User: The target is a nuclear transport factor 2 family protein from an Acidimicrobiia bacterium.

Target sequence: MTTAERPITESRIREFFDACNAGDVDAIASFFTHDAVYYGSLGPDDDGTAYRGVDEVRAGMAAFLGNYRDAHYSDVSVHVLGDRGFATWTFSGVPPSGEPFRYRGVDILEFAGNLIKKKDAFRKERTEPTGR

Starting nanobody, numbered sequentially along its chain: QVQLVESGGGLVQAGGSLRLSCAASGSTFSIELNGWYRQAPGKERELVAAIVPGNGKTYYADSVKGRFTISRDNAKNTVYLQMNSLKPEDTAVYYCAAVSWMTGIRYWGQGTQVTVSS

Predicted starting complex, target first:
């Protein structure tokens, strides 16, 4: 169990992405504060689809990762500046009813101690189907 | 255009069992059913169970661990919640959930009532 007393590190955030790559929704949730918010990189609202509170964040991350075979974050680069930071990455996977895809993205992060309070995800939108 | 429909709810004695089902219909090609929620009167909706479709890992709220099991039938595009050793505090409307991988839109079913009498 981590505590809010220790500052977040780049290594800690890399462990978060390792948990995502393992599909370990309990481990994923353990990186978030109780009142954390996750804004998905897709959704109908200005903030995408929002998941508020650690239980909702668990569900949102599980839903996102579970939509793909071989869901994987690669090329992860993490930068921490006090209680804020960001991570850039490439996400890849095979949706059940679609073609394999990959896209680059960024998480804008806010921290409370060594826990994530806000994860605001953005992706490079692919505006054409593969082969266009 | 997407509908999630729960079934299998009802009235059951404490200690009993129910099996909930959820099916998606309509334009479902981008929809992956992955969770069950419940809402009791006067309380906020809470996550009960989730399943990661790719690797089958599951999550359960502490209040239901060991008693409830989430599962999927990929061929039927259906998710299930087996509820054993039911307690009065499990009384709630149960909803299945999905998020589209294409749009990020979150879908909820209409809910099915589960009532556990003491």
């Amino acid at each position: 169990m981590t505590t809010a007393e220790r500052p977040i590190t780049e290594s800690r955030i890399r462990e978060f992405f390792d948990a995502c790559n393992a599909g370990d929704v309990d481990a994923i949730a353990s990186f978030f504060t109780h009142d954390a918010v996750y804004y998905g990189s897709l959704g109908p609202d200005d903030d995408g689809t929002a998941y508020r509170g650690v239980d909702e964040v668990r569900a949102g991350m599980a839903a996102f990762l579970g939509n793909y075979r071989d869901a994987h974050y690669s090329d992860v680069s993490v930068h921490v500046l006090g209680d804020r930071g960001f991570a850039t990455w490439t996400f890849s996977g095979v949706p059940p009813s679609g073609e394999p895809f990959r896209y680059r993205g960024v998480d804008i992060l806010e921290f409370a101690g060594n826990l994530i309070k806000k994860k605001d995800a953005f992706r490079k939108e692919r505006t054409e189907p593969t082969g266009r | 255009q997407v509908q999630l429909v729960e079934s299998g709810g009802g009235l059951v004695q404490a200690g009993g069992s129910l099996r909930l089902s959820c099916a998606a219909s309509g334009s479902t090609f981008s929809i992956e059913l992955n969770g069950w929620y419940r809402q009791a009167p006067g309380k906020e909706r809470e996550l009960v169970a989730a399943i990661v479709p790719g690797n089958g890992k599951t999550y359960y709220a502490d209040s239901v661990k060991g008693r409830f099991t989430i599962s999927r039938d990929n061929a039927k595009n259906t998710v299930y919640l087996q509820m054993n050793s039911l307690k009065p505090e499990d009384t709630a409307v149960y909803y299945c959930a999905a998020v589209s991988w294409m749009t990020g839109i979150r879908y909820w079913g209409q809910g099915t009532q589960v009532t556990v009498s003491s």

Model: All structures and outcomes here are computed predictions, untested by experiment.

User: Should I worry that M102Y+G104N+R106M might wreck binding? In the nanobody's CDR3, Met102 grazes target Leu42, Gly104's backbone hydrogen-bonds to target Thr49, and Arg106 lies against target Thr49 and Tyr51 while salt-bridging Glu56.

Model: Yes, binding is predicted to worsen greatly, with no reliable pose. Methionine cannot keep the salt bridge, a plausible cause, though the edits aren't separated.

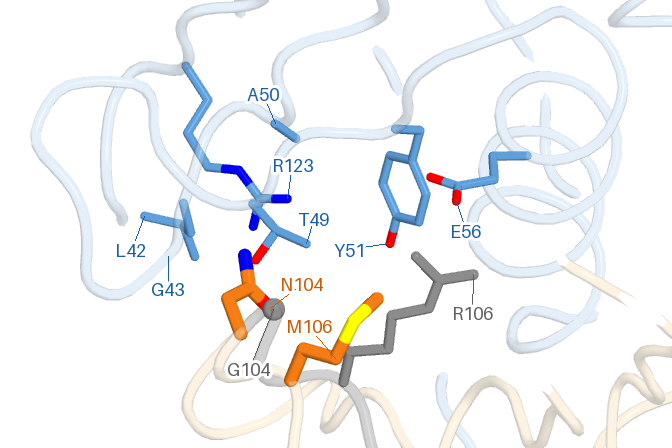
G104N and R106M (old side chains gray, new orange) near target Thr49, Tyr51 and Glu56 (blue). The close-ups each come from a single predicted structure, whose polar contacts are dashed; a bond that most other predictions lack is treated as absent in the text.

User: Stronger or weaker for K57F+T103F? Lys57 in CDR2 brushes target Ala22, Gly23 and Asp24; Thr103 shares a backbone hydrogen bond with target Gly43.

Model: Much weaker, by prediction. No dependable pose emerges; either bulky ring might fit poorly.

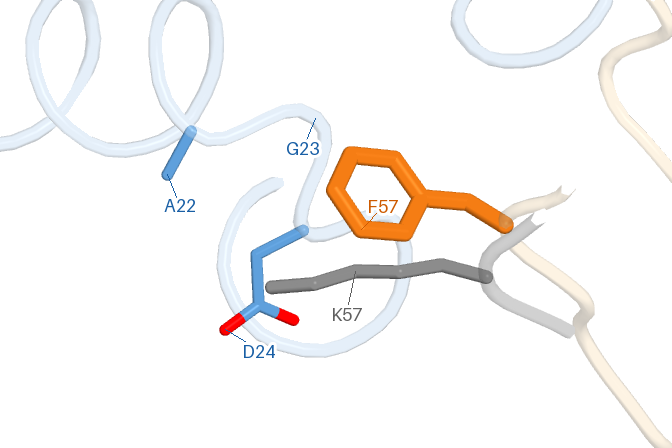
K57F, overlaid on the earlier pose, beside target Ala22, Gly23 and Asp24.

User: Does V99T+S100G bind more or less avidly? In CDR3, Val99 rests on target Ala63 and Ser100 skims target Asn67.

Model: More avidly, as modelled, so both edits are kept. Thr99 only grazes the target and Gly100 has no lasting contact. However, nanobody Val52 gains target Ala62, Gly54 forms a backbone hydrogen bond with target Gly66, and Trp101 reaches target Ser97. Perhaps a more flexible CDR3 lets the loops settle.

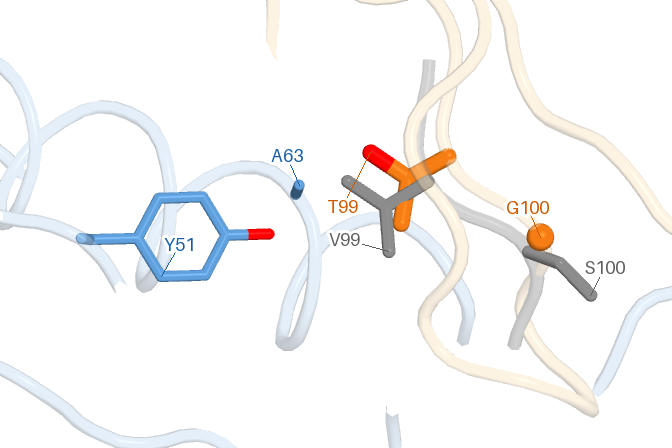
V99T and S100G with target Tyr51 and Ala63.

User: Would G54F+M102L mature affinity? Gly54 in CDR2 has that bond to target Gly66, and Met102 grazes target Leu42.

Model: No, predicted affinity stays about flat, and neither is kept. Phe54 covers target Gly66 through Arg69, possibly just offsetting the lost bond. Leu102 remains peripheral.

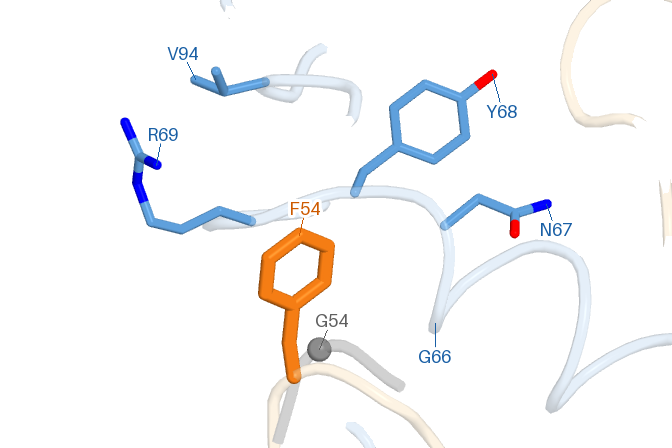
G54F beside target Gly66, Asn67, Tyr68 and Arg69.

User: Is E32F+G54R cause for concern? Glu32 in CDR1 leans on target Asn67, and Gly54 bonds to target Gly66.

Model: No, it should enhance binding, and it becomes the best design so far. The pose shifts: Phe32 meets target Ala63, Phe64 and Asn67, with a backbone hydrogen bond to the last, and nanobody Leu33 gains target Ala59 and Ala63. Arg54 touches target Asn67 and Pro96 and hydrogen-bonds to Val94's backbone, despite the nearby positive Arg69. Covering the helix's nonpolar face probably helps outweigh some contacts lost elsewhere, but neither edit is isolated.

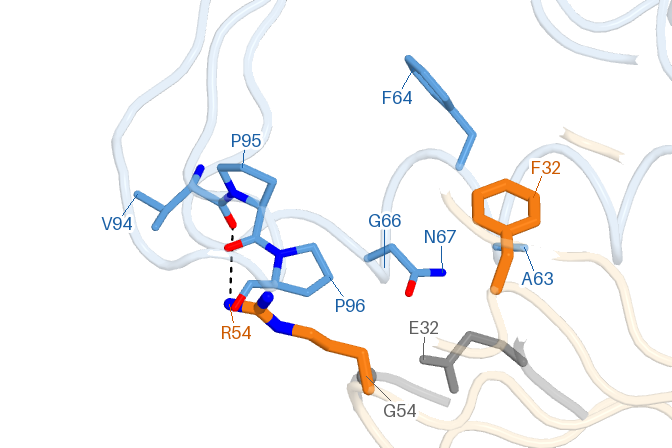
E32F and G54R near target Ala63, Phe64, Asn67 and Val94, with the old binder overlaid on the new pose.

User: Pick the word for V52A+I105T: stronger or weaker? Val52 sits on target Ala63 and Gly66, and Ile105 on target Pro44.

Model: Weaker, by a large predicted margin. Ala52 loses steady contact, Thr105 scarcely reaches the target, and the pose moves, weakening nanobody Phe32's and Leu33's hold. Both edits remove nonpolar surface, which likely matters.

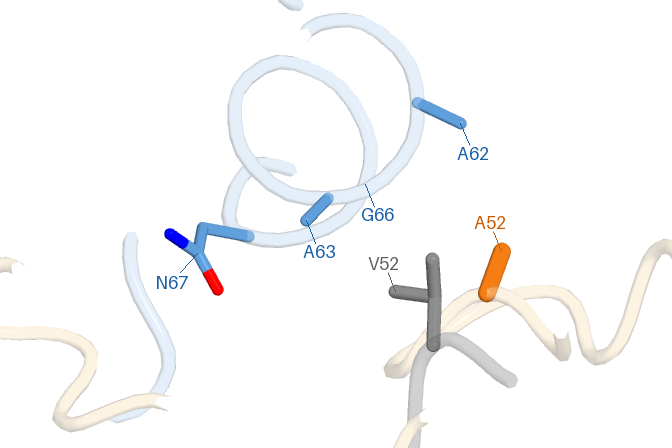
V52A near target Ala62, Ala63 and Gly66.

User: How avidly does M102L+G104E bind against the best design so far? Met102 brushes target Leu42, and Gly104's backbone bonds to target Thr49.

Model: More avidly, the prediction says, and both carry forward. Glu104 keeps the backbone bond and adds packing against target Leu42, while Leu102 still only brushes it. That makes Glu104 the likelier contributor.

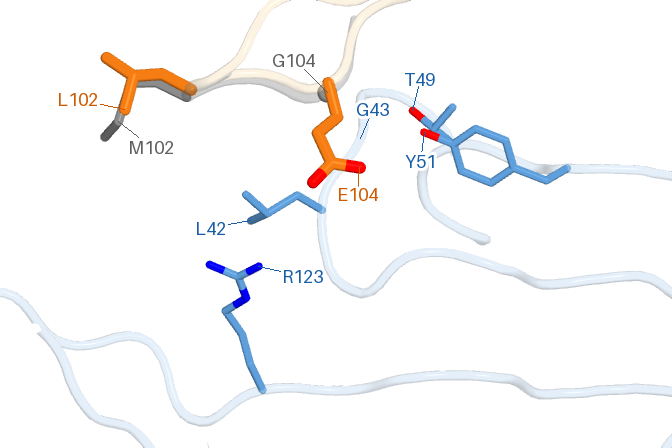
G104E and M102L with target Leu42, Thr49 and Tyr51.

User: Is F29S+G100D affinity-maturing? Neither Phe29 in CDR1 nor Gly100 now touches the target consistently.

Model: No, it erodes predicted affinity and is dropped. The new residues make no steady contact either. Nanobody Phe32 loses its bond to target Asn67, and Tyr59 trades target Val25 for Ala59, suggesting an indirect effect through loop shape.

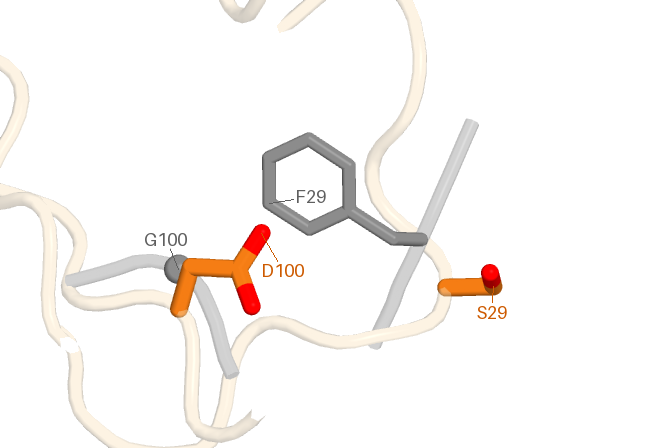
Close-up of F29S and G100D, with no target residue near enough to draw.

User: Might F29S+P53V+L102I wreck binding? Phe29 and CDR2's Pro53 have no stable contact, and Leu102 skims target Leu42.

Model: No, binding is expected to improve, giving a new best design so far. The edited positions stay peripheral, so their contacts don't explain it. Nanobody Glu104 gains packing with target Thr49 and a hydrogen bond to Tyr51, though Phe32 and Arg54 shed some contacts. Since Ser29 is tolerated here, Asp100 looks the likelier problem in the previous variant.

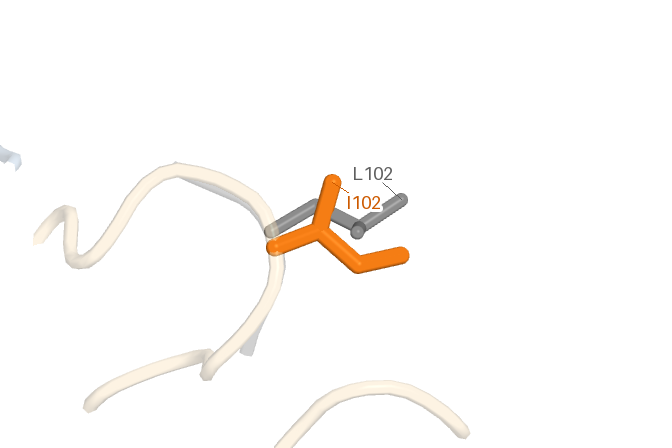
Close-up of L102I, with no target residue near enough to draw.

User: Is F32S+N55H stronger or weaker? Phe32 lies against target Ala63 and Asn67; Asn55 in CDR2 grazes target Gly66.

Model: Far weaker, as computed. Ser32 hardly reaches those partners, His55 stays marginal, and nanobody Arg54 loses its bond to target Val94. Serine is probably too small to cover the helix.

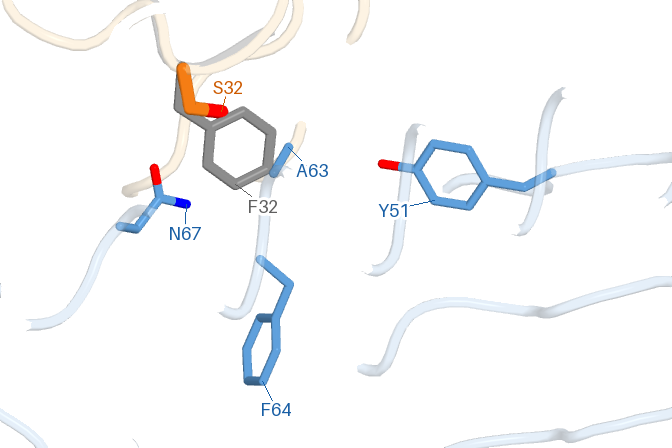
F32S near target Ala63, Phe64 and Asn67.

User: Does L33F+N55D bind less or more avidly? Leu33 rests on target Ala59 and Ala63, and Asn55 brushes target Gly66.

Model: Much less avidly, by prediction, with no trustworthy pose. Phenylalanine may crowd the helix, or aspartate's charge may be unwelcome.

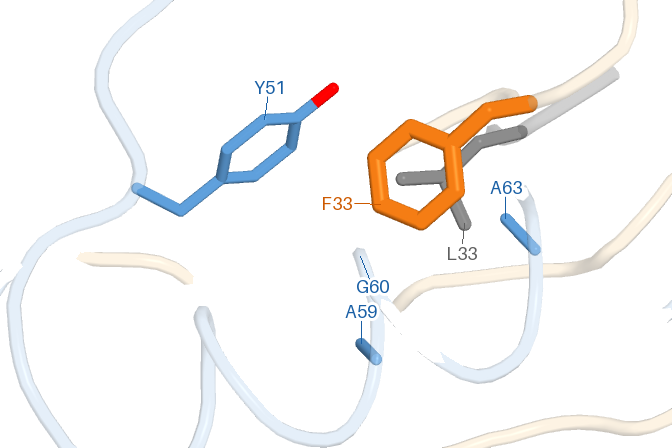
L33F beside target Ala59, Gly60 and Ala63.

User: Would L33G+V52K+R106P count as affinity maturation? Leu33 covers target Ala59 and Ala63, Val52 covers target Ala62 and Ala63, and Arg106 bonds to target Ala50's backbone and salt-bridges Glu56.

Model: No, predicted affinity falls sharply, and no convincing pose remains. Stripping Leu33's side chain, putting a charge against alanines and removing the salt bridge could each be responsible.

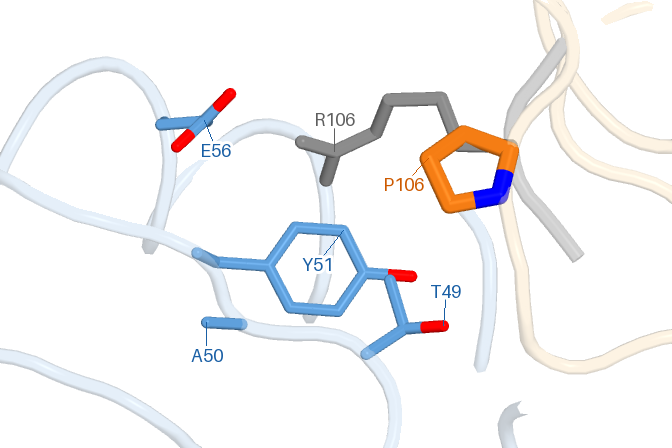
R106P, overlaid on the earlier pose, near target Ala50, Tyr51 and Glu56.

User: Should T103D+I105L worry me? Thr103's backbone pairs with target Gly43, and Ile105 presses on target Pro44.

Model: Yes, binding is predicted to be far worse. Both interactions survive, so the contacts don't explain it. Threonine and isoleucine branch close to the backbone, which might help shape CDR3.

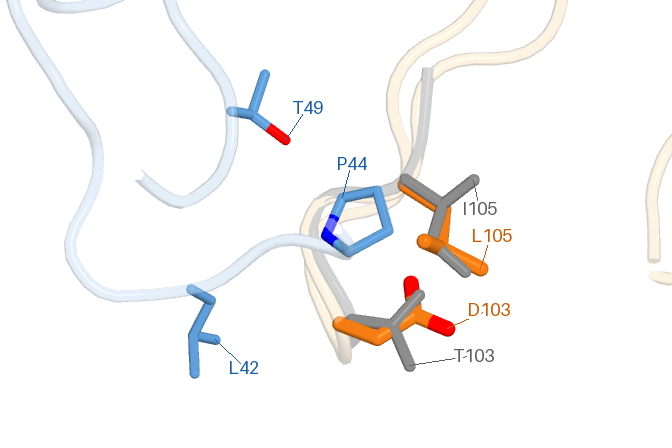
T103D and I105L with target Leu42, Pro44 and Thr49.

User: Stronger or weaker with V52L+R106G? Val52 touches target Ala62 and Ala63; Arg106 holds target Ala50 and Glu56.

Model: Much weaker in the prediction, without a credible pose. Glycine forfeits the salt bridge, and leucine may be too long for the space against the helix.

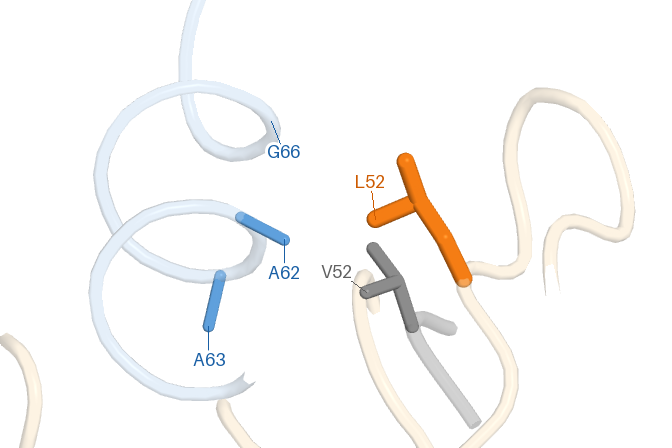
V52L beside target Ala62, Ala63 and Gly66.

User: Is F32L+T103D+R106H more or less avid? Phe32 contacts target Ala63 and Asn67, Thr103 bonds to target Gly43, and Arg106 to target Ala50 and Glu56.

Model: Far less avid, as modelled, with no reliable pose. Histidine is shorter than arginine and mostly uncharged, so it probably cannot hold target Glu56, though the other edits may contribute.

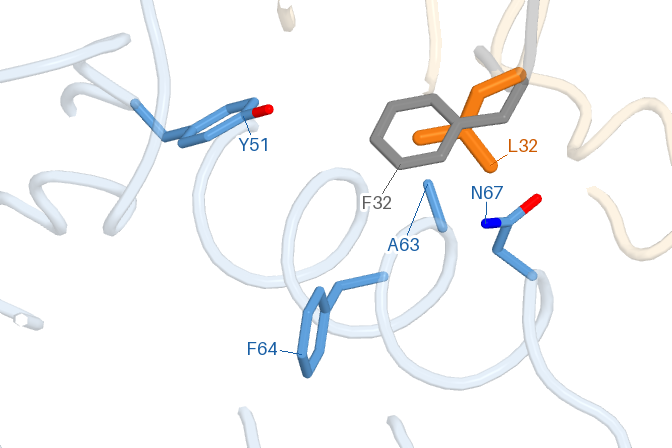
F32L near target Ala63, Phe64 and Asn67.

User: Which design is best overall?

Model: The one carrying F29S+E32F+P53V+G54R+V99T+S100G+M102I+G104E. It is predicted to bind far better than the start, with a confidently modelled interface.

Its sequence: QVQLVESGGGLVQAGGSLRLSCAASGSTSSIFLNGWYRQAPGKERELVAAIVVRNGKTYYADSVKGRFTISRDNAKNTVYLQMNSLKPEDTAVYYCAATGWITEIRYWGQGTQVTVSS

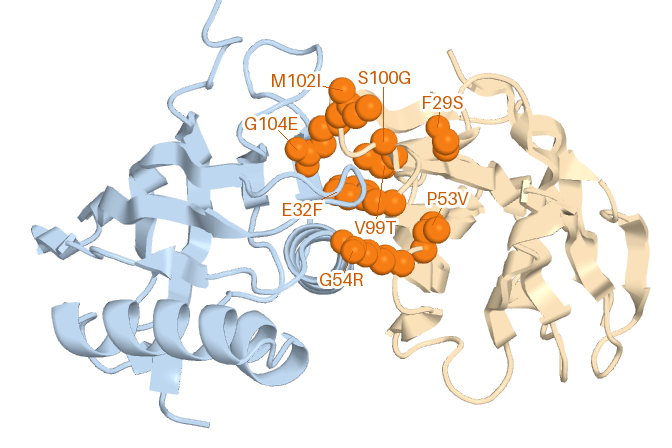
The whole final complex, target pale blue and nanobody pale orange, with changed side chains as orange spheres.

User: What does this target want from a binder?

Model: The predictions favor well-fitted nonpolar side chains on the target helix from Ala59 to Asn67: an aromatic at nanobody position 32, leucine at 33 and valine at 52. Nanobody Arg54 and Trp101 engage target Asn67 and the Val94 to Pro96 loop. Nanobody Tyr37, Leu47 and Tyr59 add contacts around target Asp55 to Ala62, though they and Trp101 are never varied.

In CDR3, they favor Thr103 bonding to target Gly43, Glu104 reaching target Leu42, Thr49 and Tyr51, Ile105 on target Pro44, and Arg106 paired with target Glu56. Every variant replacing Arg106 loses a reliable pose. Nanobody position 102 is more tolerant, accepting methionine, leucine or isoleucine.

They argue against removing that arginine, shrinking Phe32, resizing Leu33 or Val52, replacing Thr103 or Ile105, and probably putting aspartate at 100. Because the edits always come in combination, each preference is an inference.